A binder at this site had to satisfy mixed chemistry: a surface of helices and loops where leucines and aromatic rings lay among acids, amides and arginines. Covering the greasy groups meant coming close to polar ones, which are costly to strip of water unless they gain a new partner. The target was an AraC/XylS-type helix-turn-helix domain protein from Bacteroidota, and the binder was a 116-residue nanobody. Nothing was tested at the bench, so all structures and all changes in binding described here are computed predictions.

Target sequence: MLTIYNQTERISSNFKKLIFQNNFLESPSFFAKKLNISTSHLNDCVNSNTGKSVTYWLQNAMIVEAQRLLYYTDNDVKEIAYNLGFEDHSYFSRLFKKISNETPLSFRRKFRE

Starting nanobody: QVQLQESGGGLVQPGGSLRLSCAASGDISSIKSVGWYRQSPGKQRELVATILRDGRTFHVYSVKGRFTISRENAKNAWYLQMNSLKPEDTGVYYCHARRGIFDGSWGQGTQVTVSS

Co-folded model of the target and the binder:
């Protein structure tokens, strides 16, 4: 009876493949639908395999994209936040710091030195 | 719901031009921004350019000055004008209509190949 462990790993791997295809801008329910499972089941599998929620991984992918925009553009932090769908750039900056361990401005400054 | 259909891809020589189109149908008023993304083989899909509802635009450095994103409200369409194309611009180009942080729709993609 090792099928449950194999299914959990397979579901988590397929979820990561979907994020790689630039679907990280979609809701958790979108990914669950693509995998023909419930959102709760997807989150259980991902959490069991990685120790982090589906939402965390989507936010992580979004912050990695923010880092790319900080590197490849001169757009200010507020504009980058709006491009990624945040209405509140203060919330964006807090999330960025939570995931990257530094502010967006500090990240850009270090990277450009 | 928003449905997107890209067109305008093709094979061009280095230095050539293409114009990509993204036609939208459905709940157009819900769209907050439209972006063009591209994916080269073996790489992640990456942002190329975005236009916000208020008309502000973003272009990444690798395409700034060569590519221009625009929209035509009367046709519910967005465009990517690509000039001075280089082999590294080769990939599948997707339009994406964002309605919120985790809420958007993708088109099916259109192939752009820059080769002599």

Residues are numbered sequentially along each chain, without an antibody numbering scheme. In the starting model, the nanobody's CDR3 lay across the target's L25, M62 and the loop around G85, while CDR2 faced the stretch from N75 to N83. The framework contributed too, with Y61 against the target's Y72, T73 and D74, and E46 in a salt bridge with the target's R68. Each candidate was made from the working design, the best one so far, and compared with it.

The CDR3 mutation G100S left the modelled interface about as good as before. Glycine had only grazed the target's G85, and serine did the same, so the added hydroxyl found no evident use. The salt bridge from the binder's E46 to the target's R68 dropped out elsewhere, with no clear net cost. The working design kept glycine.

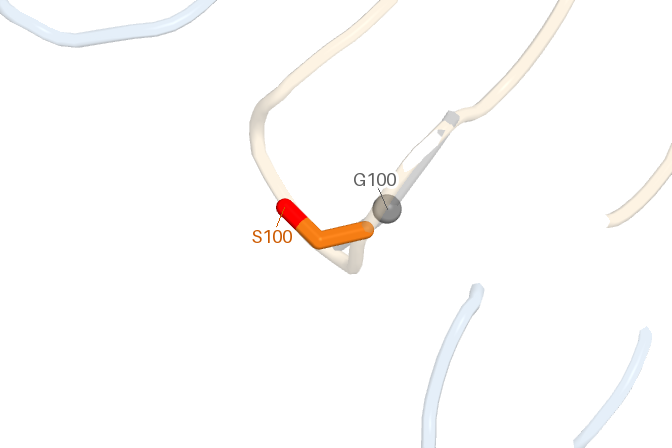
G100S is shown with the old residue in gray and the new in orange; target residues are blue in these close-ups, though none lies near enough to appear here. Each close-up shows one of several predicted models, with close polar atoms joined by dashes; the discussion ignores those that don't recur across predictions.

With F58H, in CDR2, the nanobody was less likely to bind, by the model. Phenylalanine had rested against the target's N75, E79, I80 and N83, whereas the histidine variant could not be placed reliably. A smaller, more polar ring may have been a poorer cover for the carbon-rich parts of those residues. The mutation was dropped.

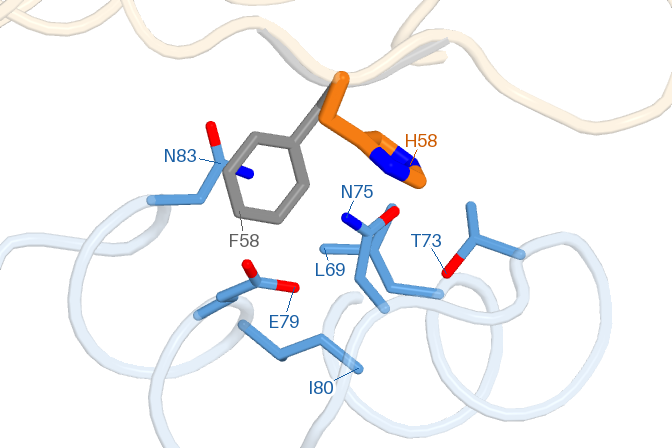
F58H, laid onto the earlier design's pose, is shown with target residues L69, T73, N75, E79, I80 and N83.

F102A, in CDR3, made the modelled interface deteriorate. The ring had lain against the target's L58, Q59 and M62, while its backbone hydrogen-bonded to that of the target's S27. No dependable binding arrangement emerged with alanine. Since alanine can still make backbone bonds, the lost hydrophobic bulk was the likelier cause, and phenylalanine stayed.

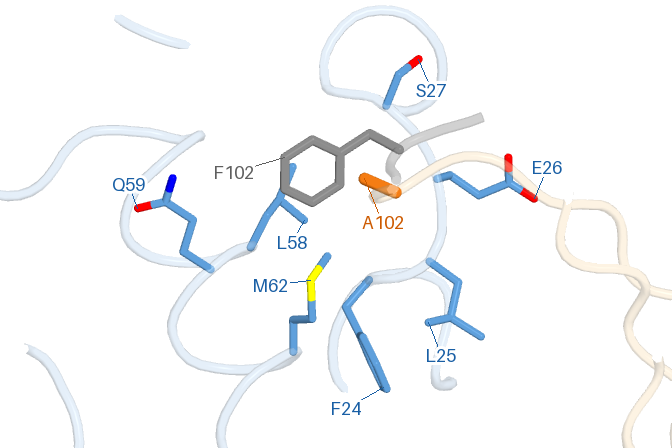
F102A is shown with target residues F24 to S27, L58, Q59 and M62.

Another CDR3 mutation, R98S, lowered the predicted likelihood of binding. Arginine had hydrogen-bonded to the backbone of the target's N83 and L84 and leaned against L84 and G85. The serine variant's position was uncertain, leaving open whether it lacked those bonds, the nonpolar contact or both. It was not kept.

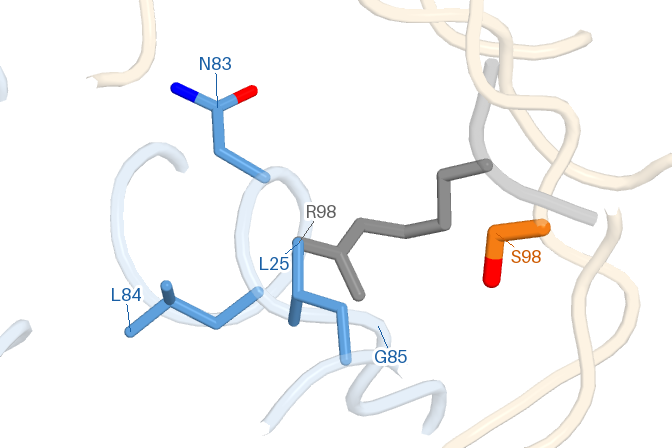
R98S is shown with target residues L25, N83, L84 and G85.

The modelled interface improved with R56K, in CDR2. Arginine had been at the fringe of the target's E79 and Y82, and lysine made only faint contact with E79. The mutation preserved a positive charge near an acid, but such light contacts did not explain the gain. This candidate became the working design.

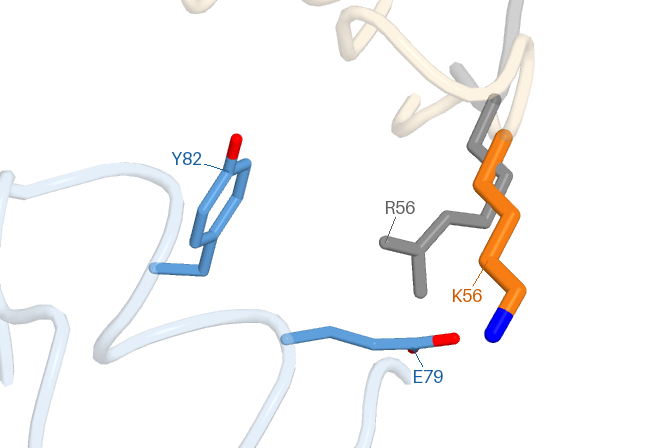
R56K is shown with target residues E79 and Y82.

D103V, in CDR3, made no appreciable difference to predicted binding. In this comparison, aspartate and valine each just brushed the target's L25. The binder's neighboring F102 gained contact with the target's E26 and S27 while leaving Q59, and the binder's R45 lost a backbone hydrogen bond to the target's N22. Exchanging an acid for a hydrophobic group to so little effect suggested that this side chain did little at the interface. Aspartate remained.

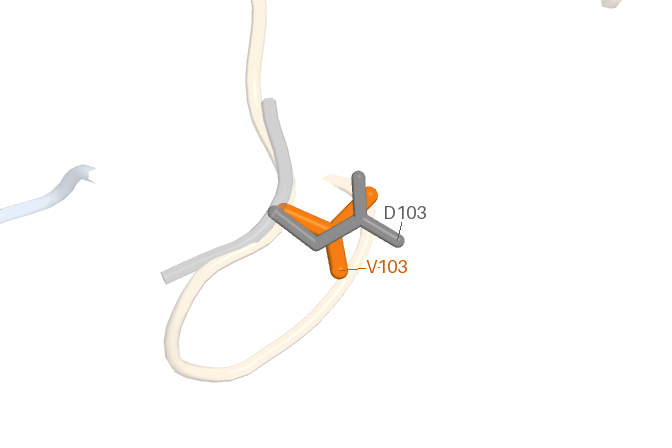
D103V is shown, with no target residue near enough to be drawn.

A candidate combining S33Q in CDR1 with L52P and T57E in CDR2 was less likely to bind, by the model. Previously the binder's L52 had sat against the target's Y82, while S33 and T57 lightly touched the target's N83 and N75, respectively. The variant had no trustworthy placement. Proline could have distorted the loop, glutamine could have crowded N83, or glutamate could have been repelled by nearby target acids. These effects could not be separated, and all three mutations were discarded.

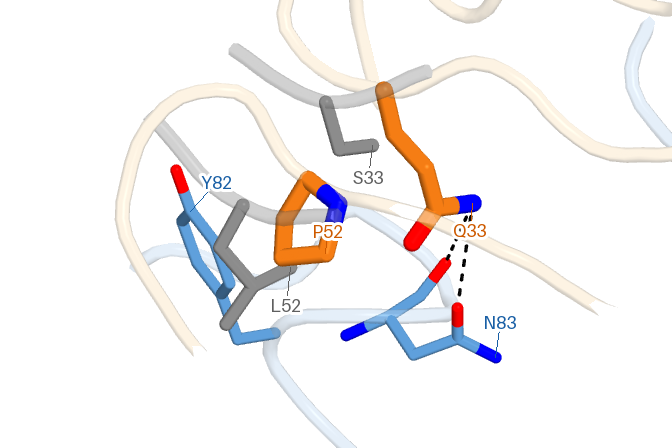
S33Q and L52P are shown with target residues Y82 and N83.

F58I, in CDR2, produced a large improvement in the modelled interface. Isoleucine retained phenylalanine's contacts with the target's N75 and N83, gave up E79 and I80, and reached T73. Meanwhile the binder's L52 came against the target's E79, and its R98 against N83. A compact, branched hydrocarbon apparently fitted this spot better than either the phenylalanine or the histidine ring, perhaps letting neighboring residues settle closer. The mutation joined R56K in the working design.

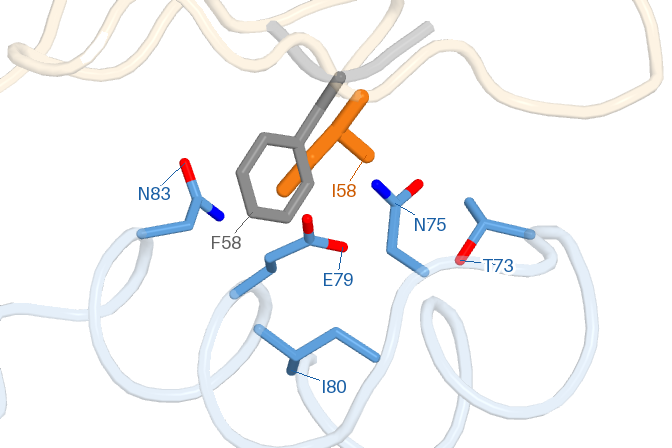
F58I is shown with target residues T73, N75, E79, I80 and N83.

At the same position, I58G made the nanobody far less likely to bind, by the model. Glycine had no side chain to fill the space beside the target's T73, N75 and N83, and the complex could no longer be modelled with confidence. The advantage of isoleucine therefore seemed to involve more than removing a bulky ring: some nonpolar volume was needed. Glycine may also have loosened the backbone. Isoleucine was retained.

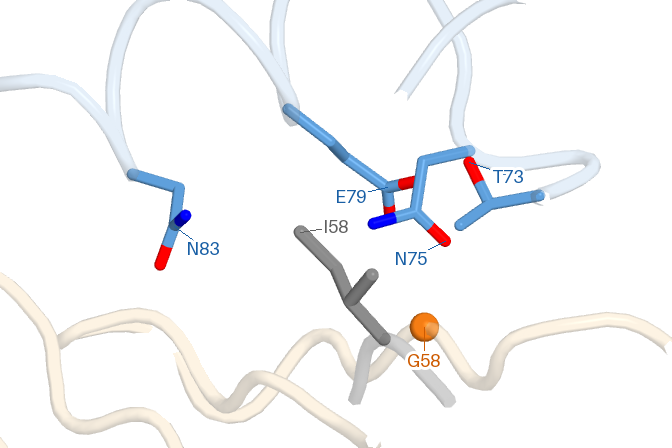
I58G is shown with target residues T73, N75, E79 and N83.

The modelled interface deteriorated sharply with S33I, in CDR1. Serine had scarcely met the target's N83, and isoleucine pressed against it. However, the contacts from the binder's L52 to the target's E79 and from its R98 to N83, both acquired with F58I, disappeared. The larger side chain may have wedged the surfaces apart while offering the asparagine no hydrogen-bonding partner. Adding a contact at one residue was no guarantee of a better interface, and serine stayed.

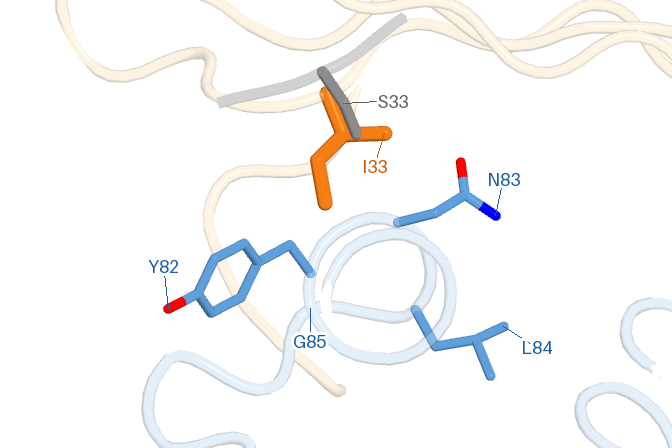
S33I is shown with target residues Y82, N83, L84 and G85.

Predicted binding held roughly steady with R98T, in CDR3. Threonine kept a hydrogen bond to the backbone of the target's N83 but lost the one to L84, along with arginine's close fit against both residues. Elsewhere, the binder's K32 came against the target's E87, and its I101 formed a backbone-to-backbone bond with the target's G85, possibly compensating. The working design was unchanged.

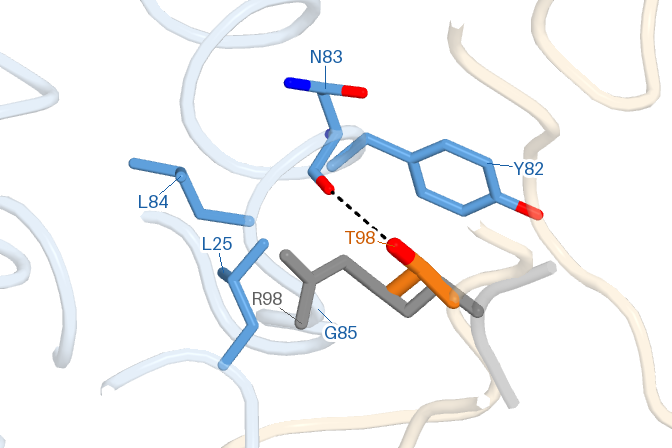
R98T is shown with target residues L25 and Y82 to G85.

H59Q, in CDR2, left the nanobody about equally likely to bind, by the model. Both histidine and glutamine skimmed the target's Y72, T73 and N75, as might be expected at a peripheral position that accepts different polar groups. A new contact between the binder's F102 and the target's S27 brought no clear benefit, and the mutation was not carried forward.

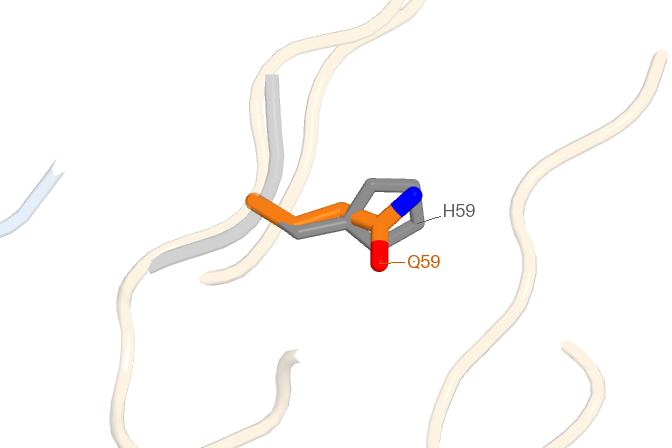
H59Q is shown, with no target residue close enough to appear.

With R98L, the modelled interface neither improved nor deteriorated appreciably. Leucine stayed against the target's L84 but lost contact with N83 and made neither of arginine's hydrogen bonds. The binder's R45 also lost its contact with the target's N22. Together with the threonine result, this suggested that position 98 did not require a positive charge. Serine may have offered too little nonpolar surface, although it was tried in an earlier design, which weakened the comparison. Arginine remained.

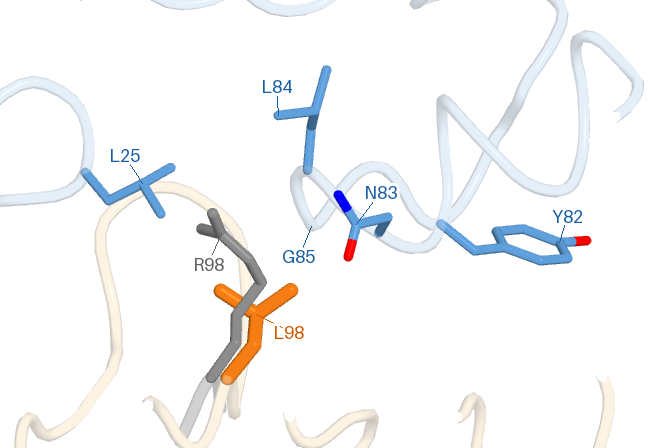
R98L is shown with target residues L25 and Y82 to G85.

The predicted likelihood of binding fell steeply with I101D, in CDR3. Isoleucine had covered the target's G85 and F86, whereas aspartate kept only a glancing contact with G85. The binder's R98 also shifted its close contact from the target's N83 to G85. A carboxylate was probably ill suited here, being costly to dehydrate beside an aromatic ring and close in sequence to the target's acidic E87. The candidate was set aside.

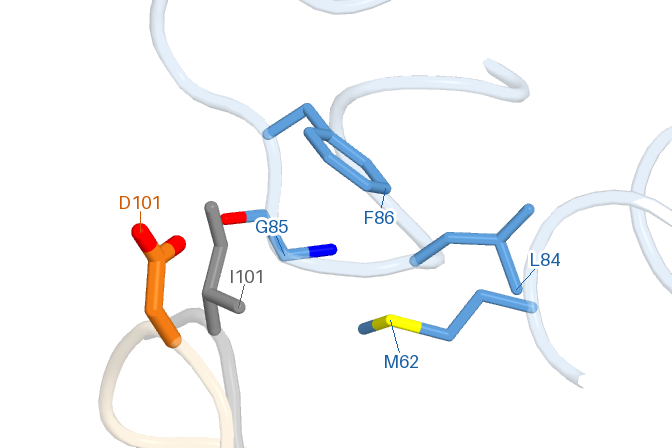
I101D is shown with target residues M62, L84, G85 and F86.

Together, I58Y in CDR2 and R98W and F102L in CDR3 left the nanobody much less likely to bind, by the model. The original residues had engaged, respectively, the target's T73, N75 and N83; its N83 and L84; and its L58, Q59 and M62. How their replacements sat could not be established. Tyrosine restored a ring where isoleucine had done better, tryptophan added rigid bulk, and leucine reduced the hydrophobic surface. Any of these might have contributed, and none was adopted.

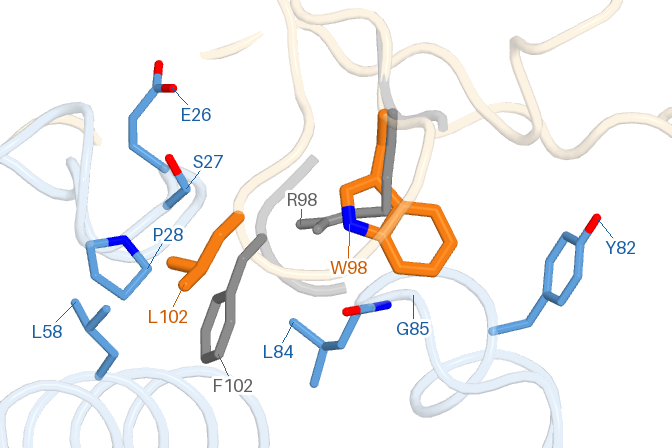
R98W and F102L, laid onto the earlier design's pose, are shown with target residues E26, S27, P28, L58, Y82, L84 and G85.

Combining T50A and T57R in CDR2 with H96S in CDR3 improved the modelled interface. Alanine gave up threonine's hydrogen bond and snug contact with the target's N83, and serine largely withdrew from the target's L25, which histidine had touched. Arginine at 57 preserved the backbone hydrogen bond to the target's N75.

Elsewhere, the binder's S33 now hydrogen-bonded to both the backbone and side chain of the target's N83, and its K32 lay against E87. Contacts were lost from the binder's Y37 to the target's L25 and from R98 to N83, as was a hydrogen bond from the binder's W106 to the target's E26. Smaller side chains may have allowed CDR1 to approach, and the added positive charge may have suited the acidic surroundings, but no mutation could be credited individually. All three entered the working design.

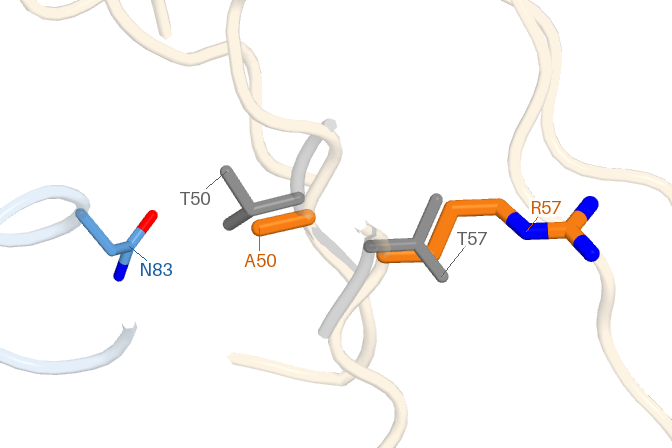
T50A and T57R are shown with target residue N83.

That candidate was the best overall, carrying T50A, R56K, T57R, F58I and H96S. By the model it was far more likely to bind than the starting nanobody, and its interface was predicted with confidence. In this complex, the binder's K56 formed a salt bridge with the target's E79.

Final nanobody: QVQLQESGGGLVQPGGSLRLSCAASGDISSIKSVGWYRQSPGKQRELVAAILRDGKRIHVYSVKGRFTISRENAKNAWYLQMNSLKPEDTGVYYCSARRGIFDGSWGQGTQVTVSS

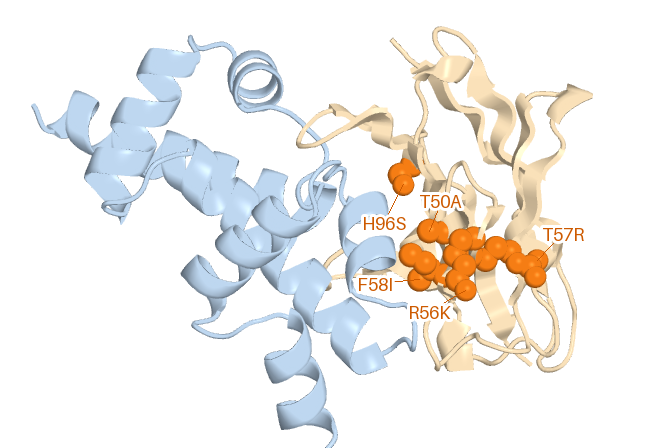
The whole final complex is shown with the target in pale blue, the binder in pale orange and the side chains that differ from the start as orange spheres.

The predictions favored hydrophobic side chains at three binder positions: a branched aliphatic residue at 58 against the target's T73, N75 and N83, isoleucine at 101 over its G85 and F86, and phenylalanine at 102 against its L58, Q59 and M62. Around these, they favored a small polar residue at binder position 33 beside the target's N83, and lysine at 56 near its E79. Binder position 98 accepted arginine, threonine or leucine, while 59, 100 and 103 tolerated the one substitution tried at each. The modelled interface also drew on backbone bonds from CDR3 to the target's L25, S27 and G85, on Y61 against the target's Y72 to D74, and on salt bridges from K32 and E46 to the target's E87 and R68, although those three binder residues were never varied. The predictions argued against a ring or glycine at binder position 58, hydrophobic bulk at 33, serine at 98, an acid at 101 and a truncated side chain at 102.